Target, obscurin: GSSGSSGPARFIEDVKNQEAREGATAVLQCELNSAAPVEWRKGSETLRDGDRYSLRQDGTKCELQIRGLAMADTGEYSCVCGQERTSAMLTVRALPIKFTESGPSSG

Starting binder: SESMQRQFLRIAMRAVRDAPGDPERAARLARRYTVEEARRRGYSRPQILNFMRLFAEYEREYIREARRRLAQ

Structure prediction before any mutation:
Amino acid sequence: GSSGSSGPARFIEDVKNQEAREGATAVLQCELNSAAPVEWRKGSETLRDGDRYSLRQDGTKCELQIRGLAMADTGEYSCVCGQERTSAMLTVRALPIKFTESGPSSG
Amino acid sequence: SESMQRQFLRIAMRAVRDAPGDPERAARLARRYTVEEARRRGYSRPQILNFMRLFAEYEREYIREARRRLAQ
Repeated sequence: GSSGSSGPARFIEDVKNQEAREGATAVLQCELNSAAPVEWRKGSETLRDGDRYSLRQDGTKCELQIRGLAMADTGEYSCVCGQERTSAMLTVRALPIKFTESGPSSG
Repeated sequence: SESMQRQFLRIAMRAVRDAPGDPERAARLARRYTVEEARRRGYSRPQILNFMRLFAEYEREYIREARRRLAQ
């Protein structure tokens, strides 16, 4: 087995609420006190590594990347390890407004 | 896909067109149309609330730009 000697892993750094711009990549991170497998969820839906999501874990550090952000990506995300979980809200923001279609006034 | 800025401007232009000469009413319509668009897109409740917040954050700018474009 691969179980730790000090009992079940616990989160020592929680996922934090984040804002990220449309079109960008959001990076949600958390950290465990010992290495253990985690699962990422959006609401109740378990996320899978693929085109939209990149799930990475480097020892105790856990990371979810969400590419090409759109409004539909706004919501609550959780990192789950056994009976432990940490959750945060990801809020997608619009790019800064810039009306470039018409030139500046002649002044 | 279409940026949120373009979507919000289109909403504001519709609102200004529907309430000519009444900026207060145009603002109220734009807020309603924003909710309608979010629902048309099938957004969840937190997504609708965020969409509404994003429009509201720059509402005056969108309404002003809509008025400018419709005056051309």

All structures and binding outcomes here come from computation, and none has been measured in an experiment.

## Design 1: S3N and Q5I

Q: Binder Ser3, just before the first helix, grazes target Glu22. Gln5, within that helix, lies against target Ile97, Lys98 and Phe99 and hydrogen-bonds to the Lys98 backbone. What do S3N and Q5I do together?

A: They are predicted to weaken binding, and the complex cannot be modelled reliably. Isoleucine's side chain cannot hydrogen-bond, which may matter, but neither mutation is tested alone. The starting binder remains the running best.

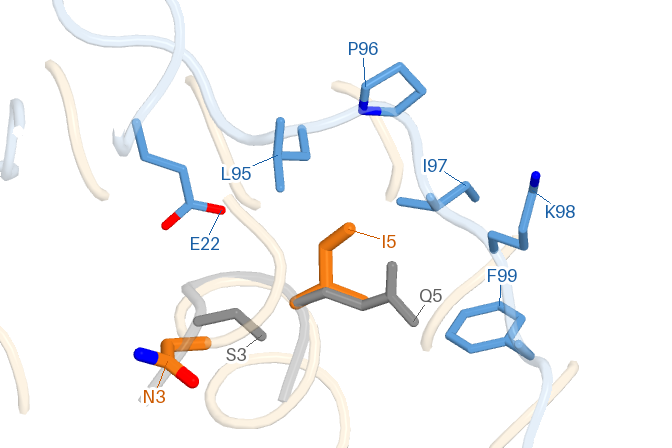
S3N and Q5I overlaid on the earlier pose near target Glu22 and Leu95 to Phe99, with old side chains gray, new ones orange and target residues blue. The close-ups each come from a single predicted structure, whose polar contacts are dashed; the discussion ignores those that don't recur across predictions.

## Design 2: R68H

Q: Arg68, late in the binder's third helix, only brushes target Ser102. How does R68H fare?

A: Predicted binding is essentially unchanged. His68 makes no lasting contact with the target, suggesting that this position contributes little. The mutation is not kept.

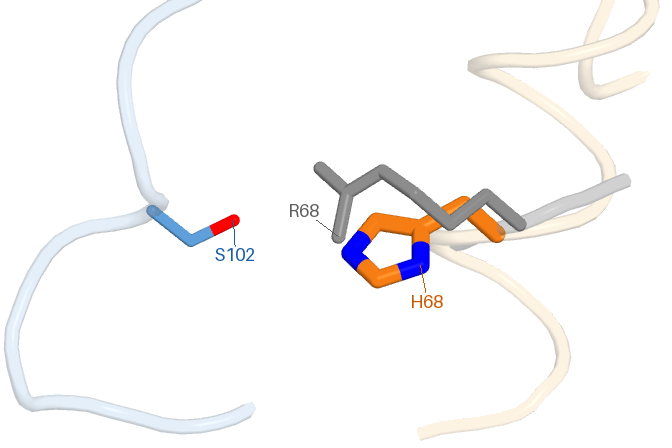
R68H beside target Ser102.

## Design 3: Q47E

Q: Gln47, in the binder's third helix, rests against target Met71, Ala72 and Thr74 and hydrogen-bonds to the backbone of the last two. What happens with Q47E?

A: The mutation is predicted to impair binding severely, leaving no trustworthy pose, and is dropped. Glutamate has glutamine's shape but cannot donate a hydrogen bond from its side chain. Its negative charge probably sits poorly beside backbone carbonyls and target Asp73.

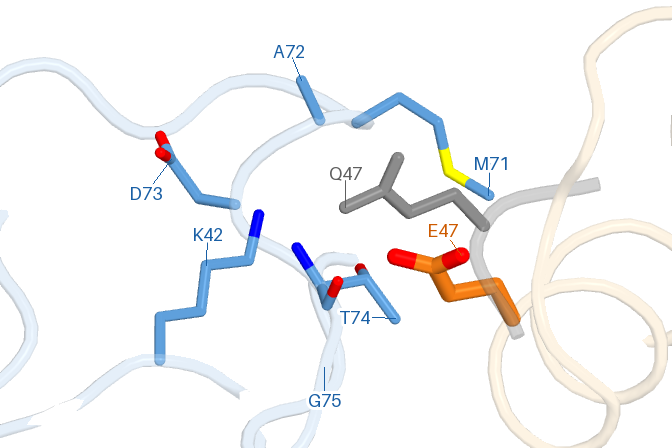
Q47E with target Lys42 and Met71 to Gly75.

## Design 4: M4L and F51M

Q: Binder Met4, in the first helix, touches target Glu22, Met71 and Ala94 and makes a backbone hydrogen bond to Glu22. Phe51, in the third helix, also meets Met71. What comes of M4L with F51M?

A: The pair is predicted to strengthen binding and becomes the running best. Leu4 and Met51 keep their predecessors' contacts, while binder Glu61 loses touch with target Ile97. The contacts do not explain the gain. These hydrophobic side chains may fit better around Met71, but neither can be credited separately.

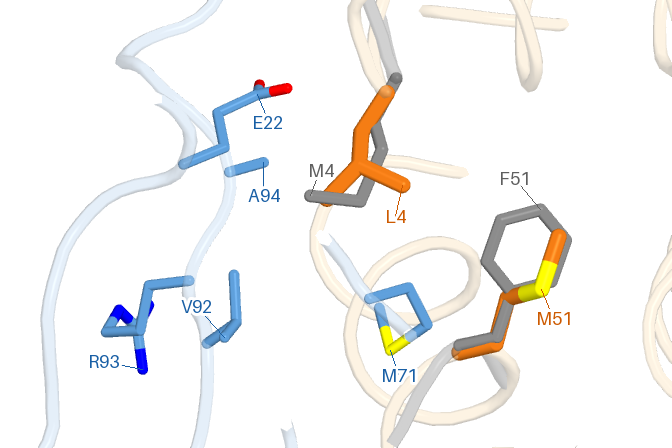
M4L and F51M among target Glu22, Met71 and Val92 to Ala94.

## Design 5: E65D

Q: Glu65, in the binder's third helix, leans on target Phe99. What is the effect of E65D, which shortens it by one carbon?

A: It is predicted to weaken binding sharply, with no dependable pose, so Glu65 stays. Aspartate keeps the charge but offers less nonpolar surface to the ring and is less suited to helices. Either could contribute.

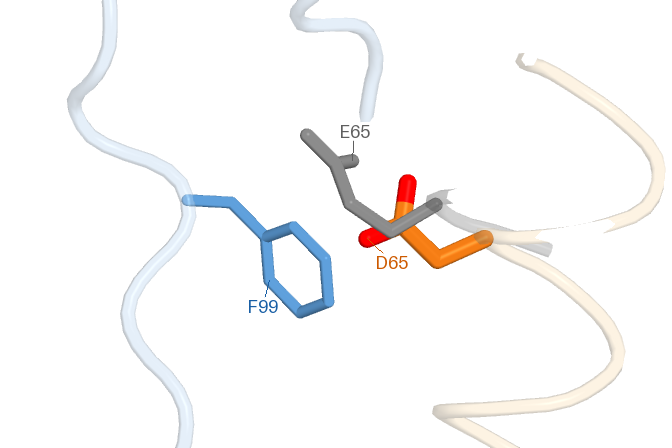
E65D next to target Phe99.

## Design 6: L4K and Q47E

Q: Binder Leu4 nestles among target Glu22, Met71 and Ala94, while Gln47 hydrogen-bonds to the backbone of target Ala72 and Thr74. How do L4K and Q47E behave in combination?

A: Together they are predicted to impair binding greatly. The binder's placement becomes uncertain, and both are discarded. Q47E alone already brings a large predicted loss, so this says little about lysine at position 4, except that it offers no rescue.

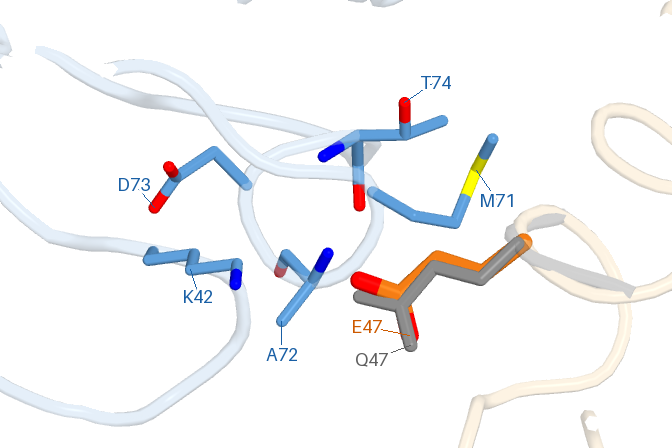
Q47E overlaid on the earlier pose near target Lys42 and Met71 to Thr74.

## Design 7: E65Q

Q: Binder Glu65 still lies against target Phe99. What about E65Q, which keeps the length and removes the charge?

A: This design is predicted to weaken binding drastically and yields no convincing pose, so it is set aside. Length alone therefore seems insufficient. Glutamate's charge may matter too, though the Phe99 contact does not show why.

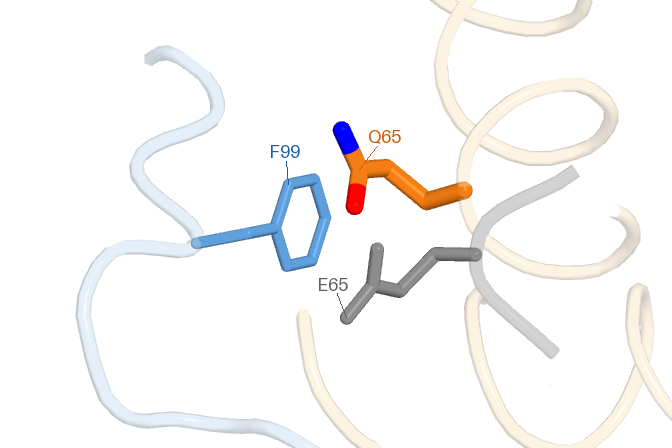
E65Q beside target Phe99.

## Design 8: E57R

Q: Glu57, in the binder's third helix, forms a salt bridge with target Arg93. Where does E57R lead?

A: Reversing the charge is predicted to impair binding heavily, and no reliable arrangement emerges. A likely cause is that the new arginine repels Arg93. Glu57 is retained.

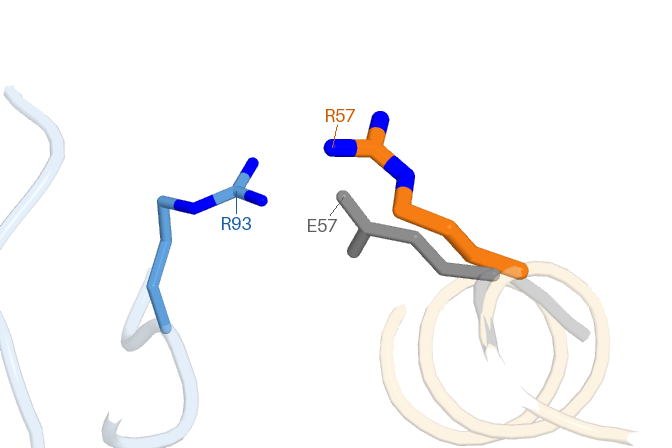
E57R overlaid on the earlier pose near target Arg93.

## Design 9: Q5N

Q: In the running best, binder Gln5 touches target Lys98 and Phe99 and hydrogen-bonds to the Lys98 backbone. What does the shorter amide of Q5N do?

A: It is predicted to improve binding. Asn5 hydrogen-bonds to the backbone of target Leu95 and Pro96 instead and rests against Ile97. A shorter reach seems to suit this part of the loop, whose exposed backbone offers partners for an amide. Q5N joins M4L and F51M in the running best.

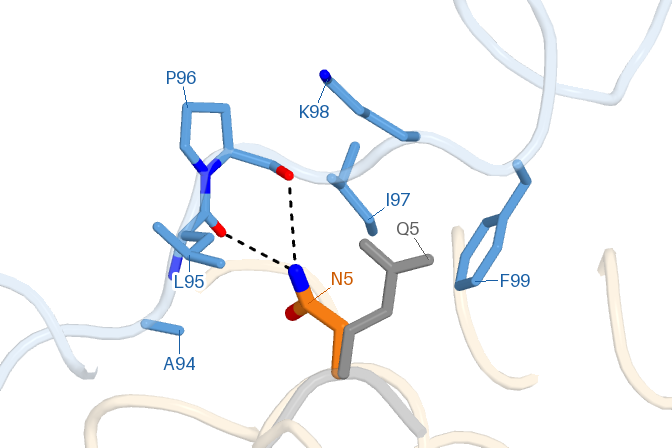
Q5N along target Ala94 to Phe99.

## Design 10: E57R

Q: In the updated running best, binder Glu57 has no persistent contact with the target. How does E57R fare here?

A: It is again predicted to weaken binding severely, without a credible pose, and is not adopted. A broken salt bridge cannot be the whole explanation. Longer-range repulsion from target Arg93 would fit both attempts, but the contacts do not establish it.

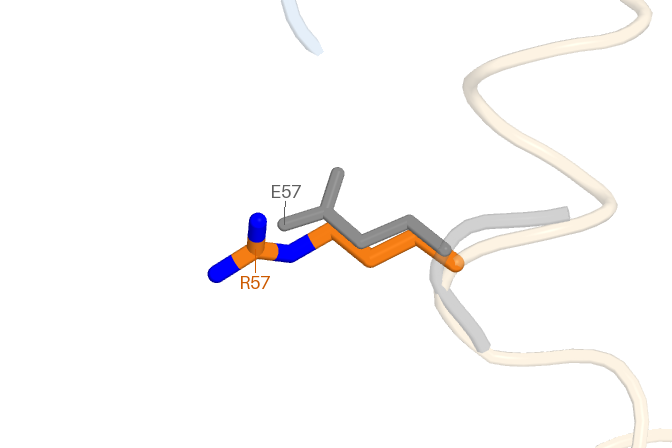
E57R, with no target residue close enough to be drawn.

## Design 11: Q47E

Q: Binder Gln47 touches target Met71, Ala72 and Thr74, with hydrogen bonds to the Ala72 and Thr74 backbone. What does Q47E do with Leu4, Asn5 and Met51 in place?

A: Once more it is predicted to impair binding greatly, and the pose is unresolved. The changes elsewhere apparently cannot make up for losing this hydrogen-bond donor. Gln47 stays.

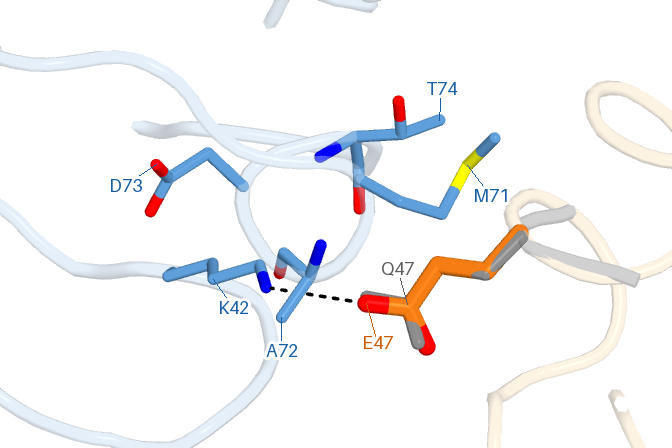
Q47E with target Lys42 and Met71 to Thr74.

## Design 12: E65I

Q: Binder Glu65 contacts the ring of target Phe99. What happens when E65I puts a hydrophobic side chain there?

A: The swap is predicted to weaken binding, though less than aspartate or glutamine did, and is not kept. Ile65 still touches Phe99, and its nonpolar surface may partly compensate for losing glutamate. The contacts leave glutamate's advantage over all three replacements unexplained.

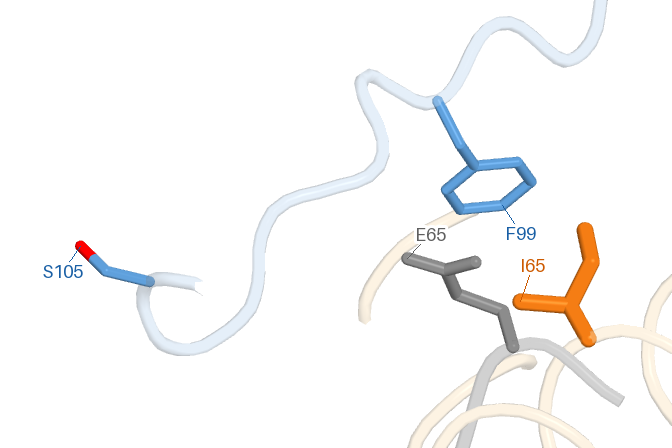
E65I near target Phe99 and Ser105.

## Design 13: Y43H

Q: Tyr43, in the loop before the binder's third helix, covers target Met71 and Ala72. What follows from Y43H?

A: Histidine is predicted to impair binding, so tyrosine remains. His43 reaches Met71 but no longer Ala72. The smaller, more polar ring probably covers this nonpolar patch less well.

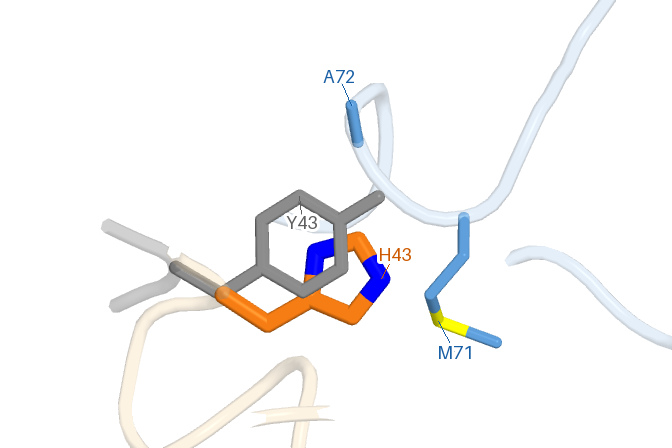
Y43H against target Met71 and Ala72.

## Design 14: L54K

Q: Leu54, in the binder's third helix, lies against target Arg93. What does L54K do?

A: It is predicted to weaken binding dramatically, leaving the binder without a well-defined position. Lysine would bring a positive charge right beside Arg93, making repulsion a plausible cause. The running best is unchanged.

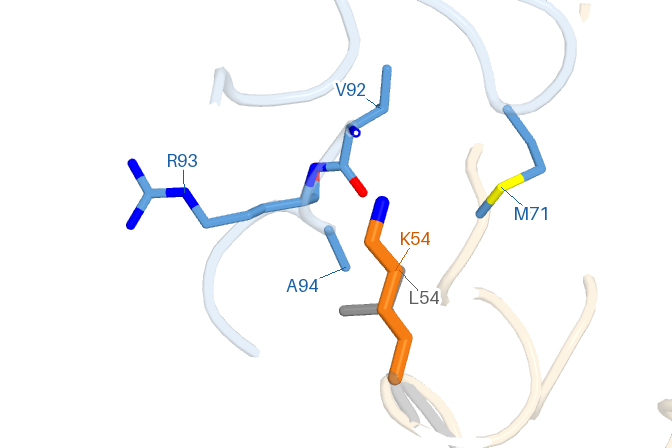
L54K overlaid on the earlier pose near target Met71 and Val92 to Ala94.

## Design 15: L4Q and Y58M

Q: Binder Leu4 touches target Glu22, Met71 and Ala94, and Tyr58, in the third helix, rests on target Ile97. How do L4Q and Y58M fare together?

A: The combination is predicted to impair binding severely, gives no secure pose and is dropped. One mutation makes a hydrophobic position polar and the other removes an aromatic ring from Ile97. Either or both could be responsible.

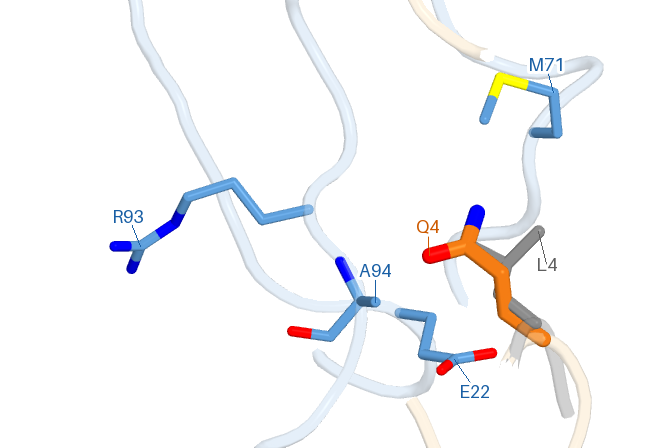
L4Q overlaid on the earlier pose near target Glu22, Met71, Arg93 and Ala94.

## Design 16: L54N

Q: Binder Leu54 still sits against target Arg93. What is the effect of a small, neutral amide, L54N?

A: This mutation is predicted to strengthen binding and enters the running best. Asn54 keeps the Arg93 contact and adds hydrogen bonds to the backbone of target Val92 and Ala94. It likely satisfies backbone groups that leucine cannot, without bringing lysine's charge.

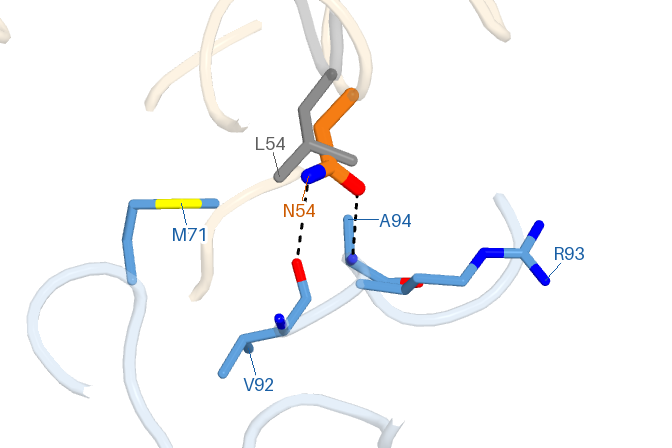
L54N with target Met71 and Val92 to Ala94.

## What this target wants

The best design overall carries M4L, Q5N, F51M and L54N. It is predicted to bind much more strongly than the starting binder, and its interface is modelled with confidence.

Final binder: SESLNRQFLRIAMRAVRDAPGDPERAARLARRYTVEEARRRGYSRPQILNMMRNFAEYEREYIREARRRLAQ

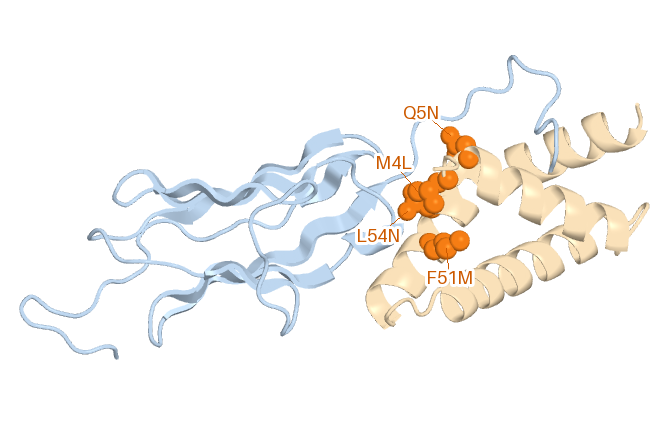
The final complex, with the target pale blue, the binder pale orange and side chains that differ from the start as orange spheres.

The predictions favor neutral amides that reach the target's backbone. Binder Asn5 pairs with Leu95 and Pro96, Gln47 with Ala72 and Thr74, and Asn54 with Val92 and Ala94. Binder Asn50, never mutated, similarly hydrogen-bonds to Thr74 and the Val92 backbone.

They also favor nonpolar cover around target Met71, supplied by binder Leu4 and Met51, which were introduced together, and by the large ring of Tyr43. Farther along, binder Tyr58, Glu61 and Tyr62 meet target Ile97, while Tyr62 and Glu65 meet Phe99. Glutamate is preferred over the replacements tried at position 65 and at position 57, where it forms a salt bridge with target Arg93 in the final model.

The predictions argue against positive charge at binder positions 54 and 57, glutamate at 47 and histidine at 43. Polar residues at position 4, isoleucine at 5 and methionine at 58 also merit caution, though each appears only alongside another mutation.